# Substitutions in a minibinder against a Legionella LprI-like protein

The binder covers a mostly helical surface of the lysozyme inhibitor LprI-like N-terminal domain-containing protein from Legionella, where aromatic and aliphatic side chains lie among charged ones. All structures and effects described here come from a predictive model rather than from measurement, and real binding may differ.

Target sequence: MKFYKTYFLVVFFSIATSLHAEKYQYNGNCKFIGNVENFKHCLDEELVLYDRELNDLYKSYFNNKPSKYLRKAETSWIKFKEDDCDYIAAEVNGGSYYDVIYKACLINKTKVRINDLKRSFFFFGWFKNIKK

Starting binder, 88 residues: MASYSKVSKKDKKLARKFVKEFYKEVEKNLNGLTAEEVYDLLENDSEYMDSVVKRIAEKIRKRGGSKMSHDLSMFIQDIVLDVFEENQ

Predicted complex (target, then binder):
């Protein structure tokens, strides 16, 4: 019986730690292997990659004649991502690591936004098919 | 304010210059459309807005500015709407 209680506490703490860490964890593909400058360079390259993917996705929505509402949502999202990533970078007191945390946060935000737009495009296509 | 922090000062300056040049072309009535008619197209026709963004972004690149990015594209869109709105 002591195994189940100990196992339950370990699982519970792991779940709580995972939820808290998601707020601050980098979700990209760069690896920190003891060289901050190489890590920063990788983050810069990865941000360019996801920025291009997002822009291409946004413009593909224009080819399906998106409304001015998407443009307004996107400009609001740009303001939000910058302010939220400033908050996150300042909150962990990055000091010399402020740039690293800020860039990692922007990558996370951009990947989430890409997924959000893809979900919106899927729903719109589904809805149009129902109305036919 | 601090928005568009990923768009360089050089790119912002070039974007404003070329958007103002575009506005002056419209004022000269070169395309047969009024500034109000162009503003309506910029607001409501995504293909028209994209054509304007592409033109301005290419001028920026030719002046040694950055390649198109999502943030630069959205910045140009904000600036062109602002310039046309301010001059109504």
């Amino acid at each position: 019986m002591k195994f189940y209680k100990t196992y339950f506490l370990v699982v519970f703490f792991s779940i709580a730690t995972s939820l808290h860490a998601e707020k601050y964890q980098y979700n990209g593909n760069c690896k920190f292997i003891g060289n901050v400058e190489n890590f920063k360079h990788c983050l810069d390259e990865e941000l360019v990659l996801y920025d291009r993917e997002l822009n291409d996705l946004y413009k593909s929505y224009f080819n399906n004649k998106p409304s001015k509402y998407l443009r307004k949502a996107e400009t609001s999202w740009i303001k939000f991502k910058e302010d939220d990533c400033d908050y996150i970078a300042a909150e962990v007191n990055g000091g010399s690591y402020y740039d690293v945390i800020y860039k990692a946060c922007l990558i996370n935000k951009t990947k989430v936004r890409i997924n959000d737009l893809k979900r919106s495009f899927f729903f719109f296509g589904w809805f149009k098919n129902i109305k036919k | 304010m601090a928005s568009y922090s990923k768009v360089s000062k050089k790119d912002k300056k070039l974007a404003r210059k070329f958007v103002k040049e575009f506005y002056k072309e419209v004022e000269k009535n070169l395309n047969g459309l009024t500034a109000e008619e162009v503003y309506d197209l910029l607001e409501n026709d995504s293909e028209y807005m994209d054509s304007v963004v592409k033109r301005i972004a290419e001028k920026i690149r030719k002046r040694g500015g950055s390649k198109m990015s999502h943030d630069l594209s959205m910045f140009i869109q904000d600036i062109v709407l602002d310039v046309f709105e301010e001059n109504q």

Each step makes one or two substitutions in the binder and compares the result with the parent sequence, the best design up to that point.

## Step 1: K6A and Q77Y

Lys6, in the binder's N-terminal loop, rests on target Leu106, and Gln77 in helix 4 lies against target Arg71. Placed in the parent sequence, K6A and Q77Y shift predicted binding unfavorably. Tyr77 still meets Arg71, but Ala6 only grazes target Glu82, and the binder loses contacts with target Phe62. These losses may outweigh the new contacts made elsewhere.

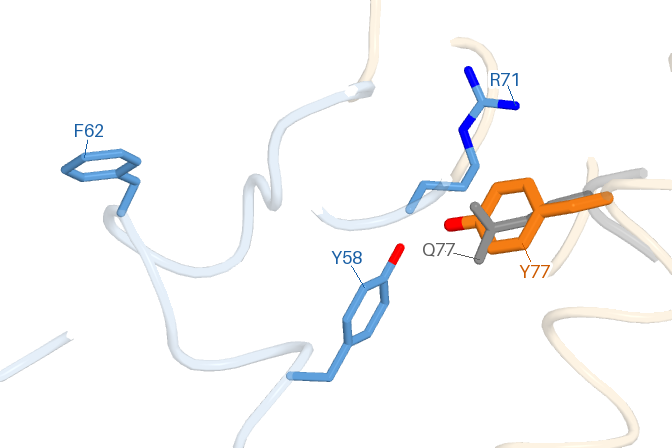
Q77Y beside target Tyr58, Phe62 and Arg71, with the old side chain gray, the new one orange and target residues blue. Dashes in these pictures mark polar contacts in a single prediction; the text goes by what most predictions agree on, which may be fewer bonds.

## Step 2: S69A and M74V

In helix 4, Ser69 skims target Asp51 and Asn55, while Met74 nestles among target Tyr58, Arg71, Glu74, Thr75 and Ile78. The binder bearing S69A and M74V is predicted to engage the target far less tightly than the parent. No reliable bound arrangement emerges. Short, branched valine probably cannot fill methionine's space, though S69A may contribute.

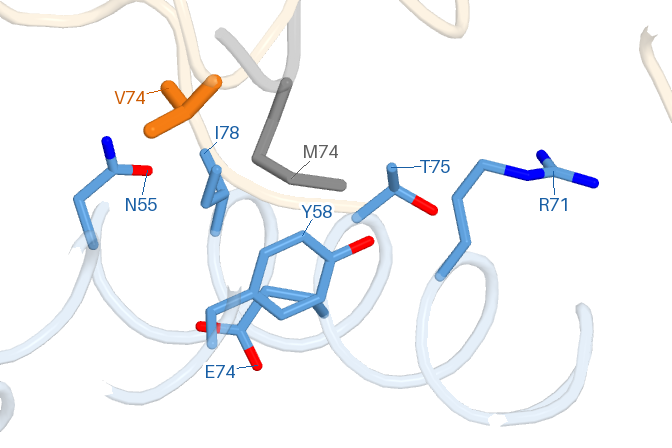
M74V, overlaid on the earlier design's pose, with target Tyr58, Arg71, Glu74 and Ile78.

## Step 3: A2N

Ala2, in the N-terminal loop, makes marginal contact with target Glu82. Predicted binding strength for the A2N variant is lower than for the parent. Asn2 is just as marginal, and distant binder Asp50 leaves target Phe62. The local contacts offer no clear explanation.

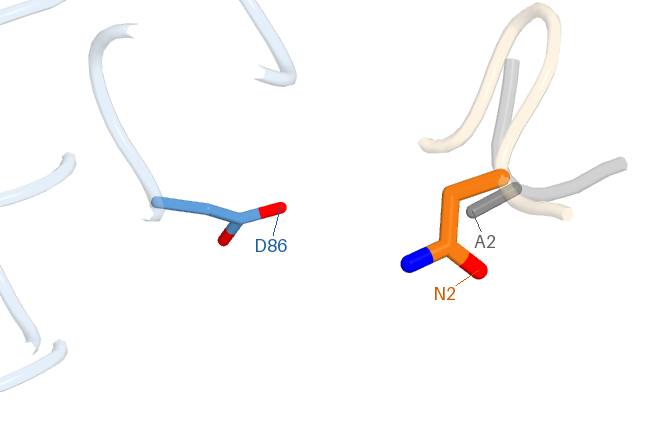
A2N near target Asp86.

## Step 4: M68Q

Met68, in the loop before helix 4, brushes target Asn55. With M68Q in place, predicted binding falls sharply. Gln68 brushes the same residue, so the contacts do not explain the drop. Methionine's hydrophobic side chain may help position the loop.

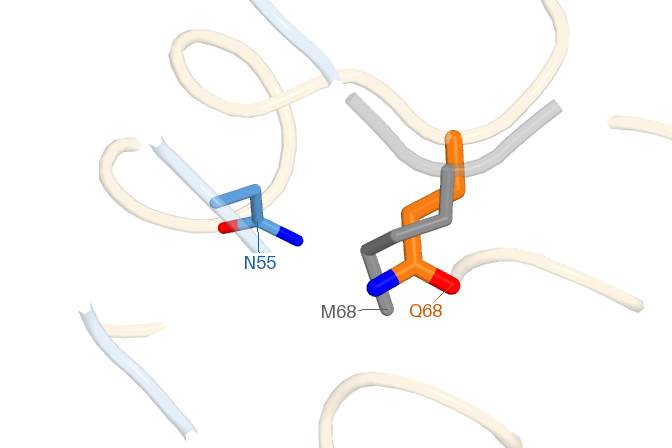
M68Q near target Asn55.

## Step 5: H70Q and D78E

His70 in helix 4 sits against target Leu54, Asn55, Tyr58 and Glu74, hydrogen bonding to Asn55 and Glu74 and making a backbone hydrogen bond with Asp51. Asp78, further along the helix, grazes target Thr75. With H70Q and D78E, the binder's modelled hold loosens greatly, and its placement becomes uncertain. Losing histidine is the likelier cause, since its flat ring combines packing with directed hydrogen bonds, but neither substitution is isolated.

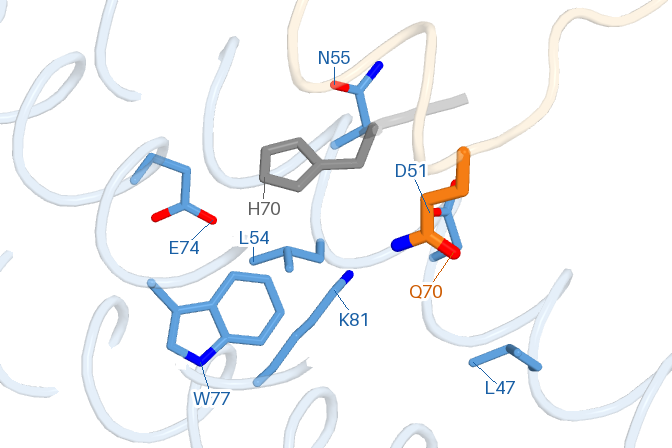
H70Q, overlaid on the earlier design's pose, with target Asp51, Leu54, Asn55 and Glu74.

## Step 6: S46E and D78E

Ser46 in helix 3 touches target Phe62 and hydrogen bonds to the backbone of target Pro66, while Asp78 skims target Thr75. S46E and D78E yield a looser binder in the model. Glu46 keeps the Phe62 contact without the hydrogen bond, and Glu78 stays peripheral. A long, charged side chain may fit poorly at 46. The milder loss also suggests that D78E alone does not explain step 5.

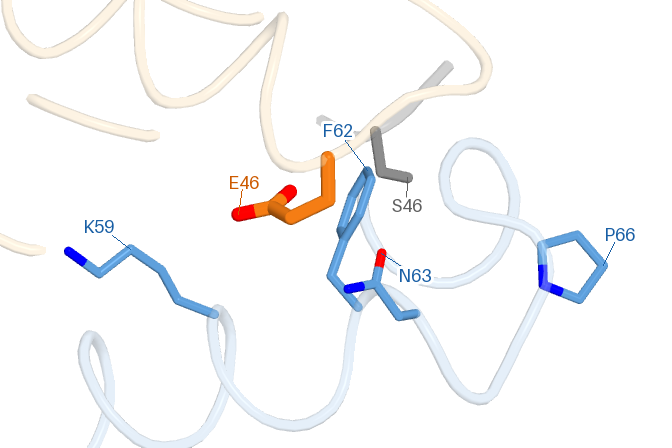
S46E with target Lys59, Phe62, Asn63 and Pro66.

## Step 7: Y4V and S73Y

Tyr4 in the N-terminal loop leans on target Ile78 and makes a backbone hydrogen bond with target Glu82. Ser73 in helix 4 hardly reaches target Asn55. Placed in the parent sequence, Y4V and S73Y shift predicted binding favorably, and both are carried forward.

The binder settles into a different position. Val4 meets target Leu47, and Tyr73 spreads across target Asn55, Tyr58 and Lys59. Binder Asp71 now contacts target Ile78, and binder Asp78 hydrogen bonds to target Thr75. The ring plausibly covers surface that serine leaves open, although Y4V may share the credit.

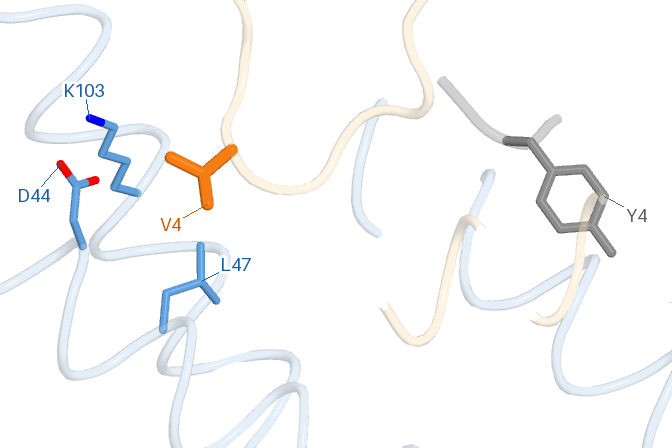
Y4V, with the old binder overlaid on the new pose, near target Asp44, Leu47 and Lys103.

## Step 8: L42F and N44V

In helix 2, Leu42 has no consistent target contact and Asn44 grazes target Pro66. The binder bearing L42F and N44V is expected to engage the target less tightly than the parent. Neither new side chain keeps contact with the target, although binder Gln77 gains one with target Phe62. The cost may lie within the binder's own fold.

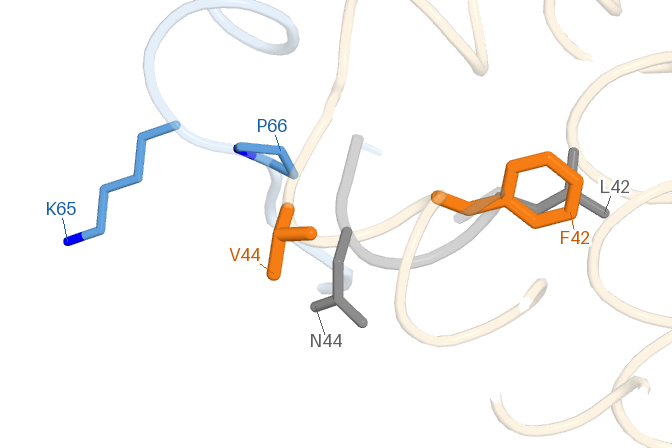
L42F and N44V near target Lys65 and Pro66.

## Step 9: S69H and Y73Q

Ser69 brushes target Asp51, and Tyr73 covers target Asn55, Tyr58 and Lys59. Computed binding strength for the S69H and Y73Q variant is much lower than for the parent. His69 remains marginal, and Gln73 offers only a hydrogen bond to Asn55. Binder Val4 and Asp78 also lose contacts. One polar bond seems a poor replacement for a broad ring, though S69H may add to the loss.

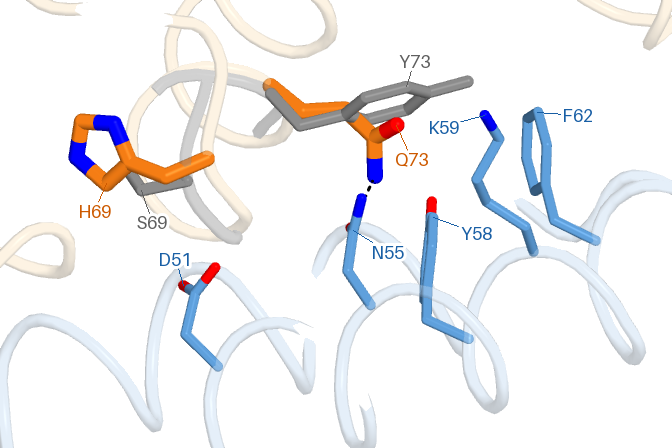
S69H and Y73Q with target Asp51, Asn55, Tyr58 and Lys59.

## Step 10: Y73F

Tyr73 again starts against target Asn55, Tyr58 and Lys59. With Y73F in place, predicted binding stays about level, and the parent keeps tyrosine. Phe73 covers the same residues, which suggests that the ring matters and the hydroxyl adds little.

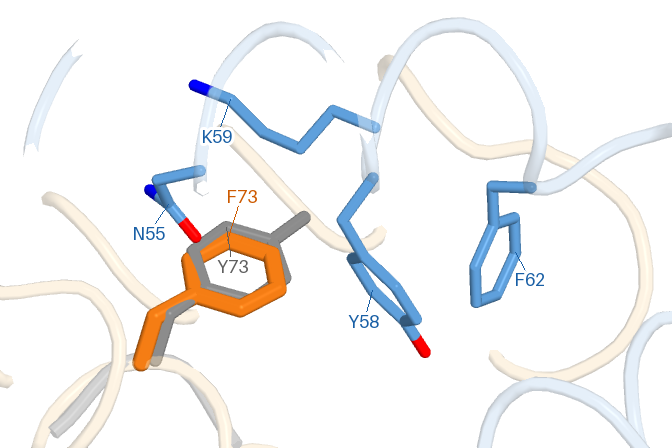
Y73F with target Asn55, Tyr58, Lys59 and Phe62.

## Step 11: S46L and M74W

Ser46 touches target Phe62, and Met74 sits among target Tyr58, Arg71, Glu74 and Ile78. With S46L and M74W, the predicted hold loosens drastically. The model finds no dependable placement for the binder. Rigid, bulky tryptophan may overfill methionine's site, and leucine may crowd position 46.

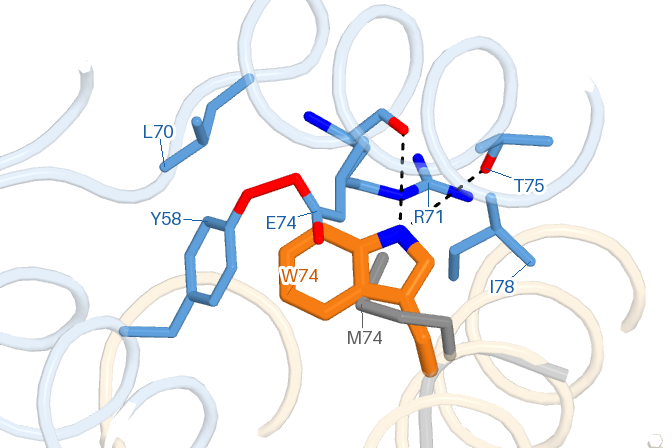
M74W with target Tyr58, Arg71, Glu74 and Ile78.

## Step 12: K6R

Lys6 now lies against target Glu82 and Tyr102 and forms a salt bridge with target Asp86. K6R yields a binder predicted to be roughly equivalent to the parent, so lysine stays. Arg6 preserves these contacts and adds a hydrogen bond to Tyr102. Either long, positive side chain appears to suit this acidic patch.

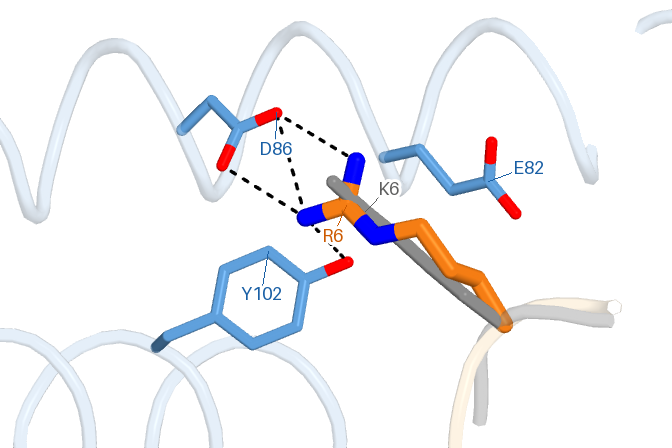
K6R with target Glu82, Asp86 and Tyr102.

## Step 13: S46L and L81E

Ser46 contacts target Phe62, and Leu81 in helix 4 rests on target Arg71. Placed in the parent sequence, S46L and L81E shift computed binding unfavorably. Both contacts persist, but Glu81 forms no salt bridge with Arg71, so it may sacrifice hydrophobic packing for nothing. Bulk at 46 could also hurt. Since S46L retains a bound pose here, M74W is the likelier cause of the collapse in step 11.

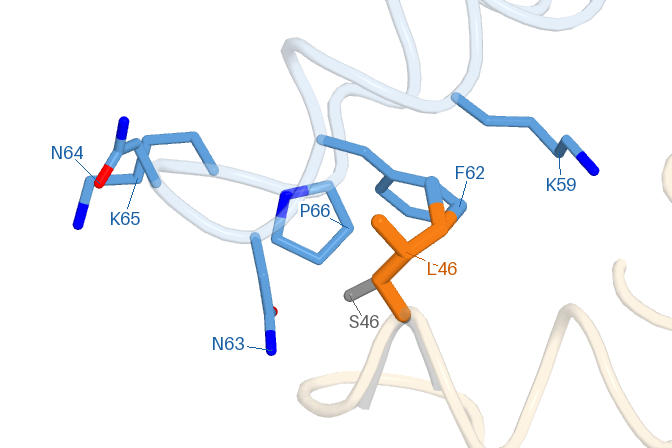
S46L with target Phe62, Asn63 and Pro66.

## Step 14: K6E and D45G

Lys6 pairs with target Asp86 and touches target Glu82 and Tyr102, while Asp45, in the loop before helix 3, skims target Pro66. The binder bearing K6E and D45G is predicted to engage the target less tightly than the parent. Glu6 makes only a hydrogen bond to Tyr102, and Gly45 loses touch with the target. Reversing the charge beside two target acids is a likely cause, though D45G is not tested separately.

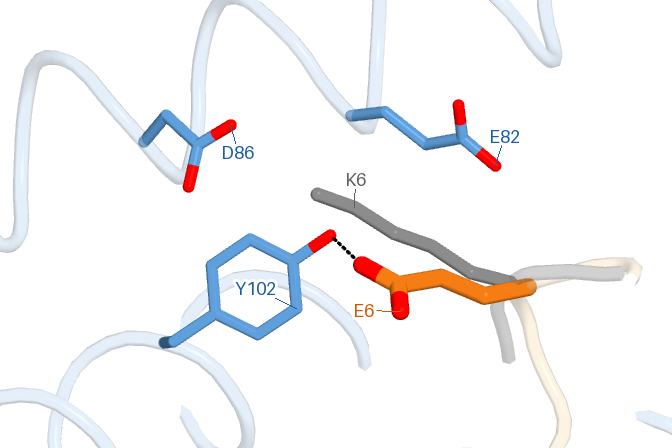
K6E with target Glu82, Asp86 and Tyr102.

## Step 15: D71Q

Asp71 in helix 4 contacts target Ile78 and forms a salt bridge with target Lys81, while sitting near the like charges of target Asp51 and Glu82. Predicted binding strength for the D71Q variant is lower than for the parent. Gln71 keeps Ile78 and escapes the repulsion, but only hydrogen bonds to Lys81. The salt bridge appears worth more than the nearby acids cost.

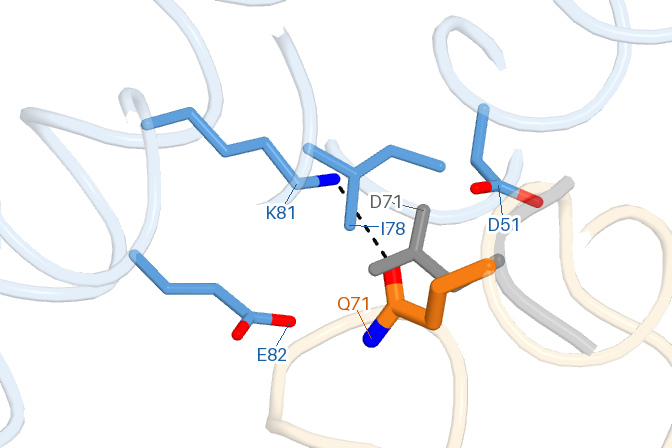
D71Q with target Asp51, Ile78, Lys81 and Glu82.

## Step 16: S46G

Ser46 lies against target Phe62. With S46G in place, predicted binding rises, and the variant becomes the parent. Gly46 only brushes target Phe62, Asn63 and Pro66, so added contact does not explain the gain. Removing the side chain may let helix 3 settle more comfortably, consistent with the losses in variants carrying glutamate or leucine here.

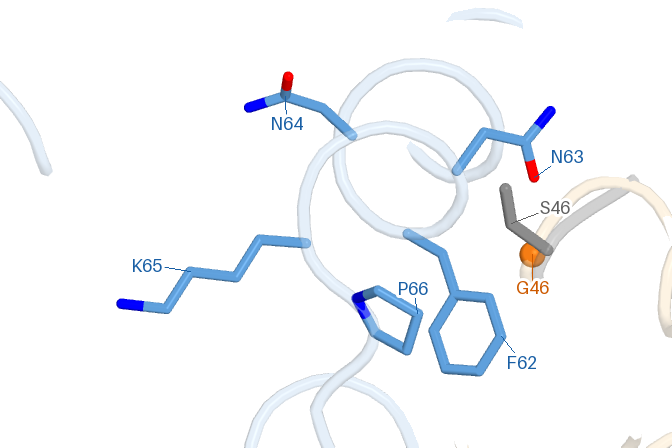
S46G with target Phe62, Asn63 and Pro66.

## Step 17: D71E and M74F

Asp71 pairs with target Lys81 and touches target Ile78, and Met74 contacts target Tyr58, Arg71, Glu74 and Ile78. With D71E and M74F, the modelled hold loosens greatly. Glu71 keeps the salt bridge but leaves Ile78, and Phe74 has methionine's neighbors. Binder Asp78 loses a salt bridge with target Arg71, and binder Met49 leaves target Phe62. The larger side chains may disturb how helix 4 seats.

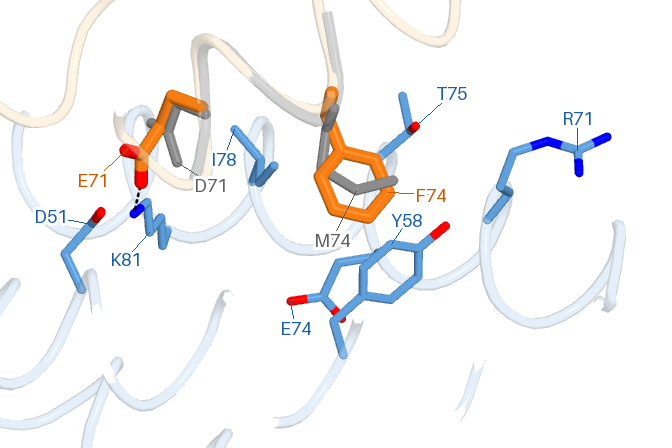
D71E and M74F with target Tyr58, Arg71, Ile78 and Lys81.

## Step 18: D45E and M74R

Asp45 grazes target Pro66, and Met74 occupies its site between target Tyr58 and Ile78. D45E and M74R yield a much looser binder in the prediction. Glu45 stays peripheral, and binder Asp50 loses its salt bridge with target Lys59. Arg74 keeps methionine's contacts and adds hydrogen bonds to target Thr75 and the backbone of target Arg71. These probably cannot repay the cost of a charge in a partly hydrophobic site beside another arginine.

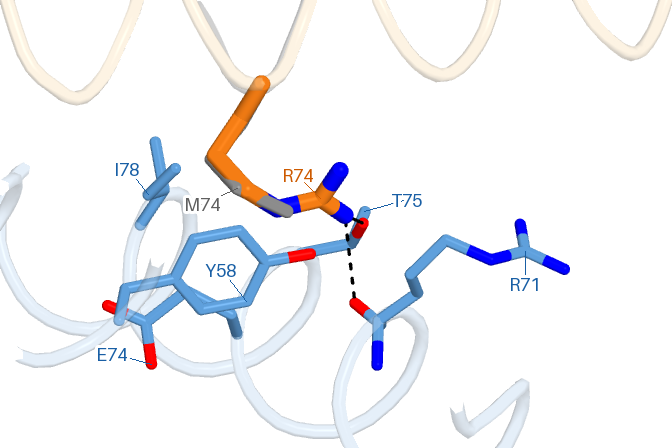
M74R with target Tyr58, Arg71, Glu74, Thr75 and Ile78.

## Step 19: E47R and S69V

Glu47 in helix 3 skims target Asn63, and Ser69 skims target Asp51. Placed in the parent sequence, E47R and S69V shift predicted binding favorably, and both are kept. Arg47 hydrogen bonds to target Asn64, while Val69 rests on target Asn55 and makes a backbone hydrogen bond with Asp51. Binder Met68 gains contact with target Leu47, although binder Asp50 loses its salt bridge with target Lys59. Snugger seating at the start of helix 4 could explain the gain, as could arginine's reach.

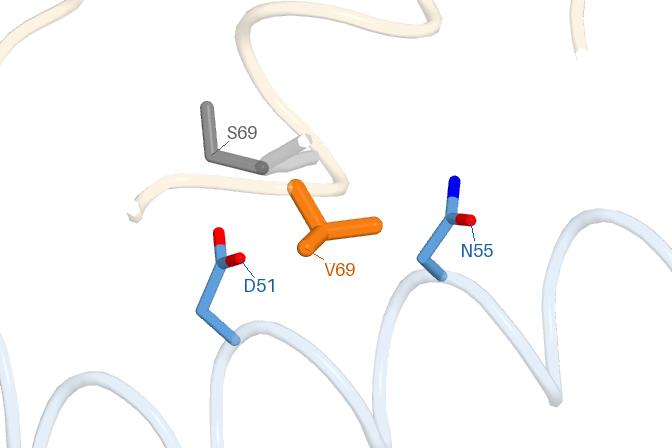
S69V with target Asp51 and Asn55.

## The resulting design

The best design overall carries Y4V, S46G, E47R, S69V and S73Y. It is predicted to bind far better than the starting binder, with a confidently modelled interface.

Final sequence: MASVSKVSKKDKKLARKFVKEFYKEVEKNLNGLTAEEVYDLLENDGRYMDSVVKRIAEKIRKRGGSKMVHDLYMFIQDIVLDVFEENQ

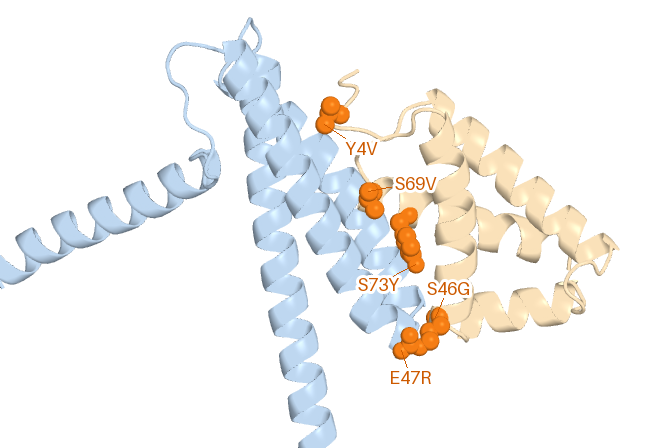
The final complex, with the target pale blue, the binder pale orange and side chains that differ from the start as orange spheres.

## What the target wants from a binder

The predictions favor an interface carried by binder helix 4. They prefer histidine at 70, hydrogen bonded to target Asn55 and Glu74, and an aromatic ring at 73 over target Asn55, Tyr58 and Lys59. At 74 they favor flexible, nonpolar methionine between target Tyr58 and Ile78. Every variant with a smaller, aromatic or charged residue there fares far worse, although each carries a second substitution. Aspartate at 71 suits target Lys81, while binder Gln77, Asp78 and Leu81 gather around target Arg71.

Around this core, the model favors methionine at 68, glycine at 46, and lysine or arginine at 6. Val4, Arg47 and Val69 belong to improved designs, but none is tested alone. The predictions argue against bulk at 46, a negative charge at 6, and trading a well-fitted ring, hydrophobic side chain or salt bridge for glutamine.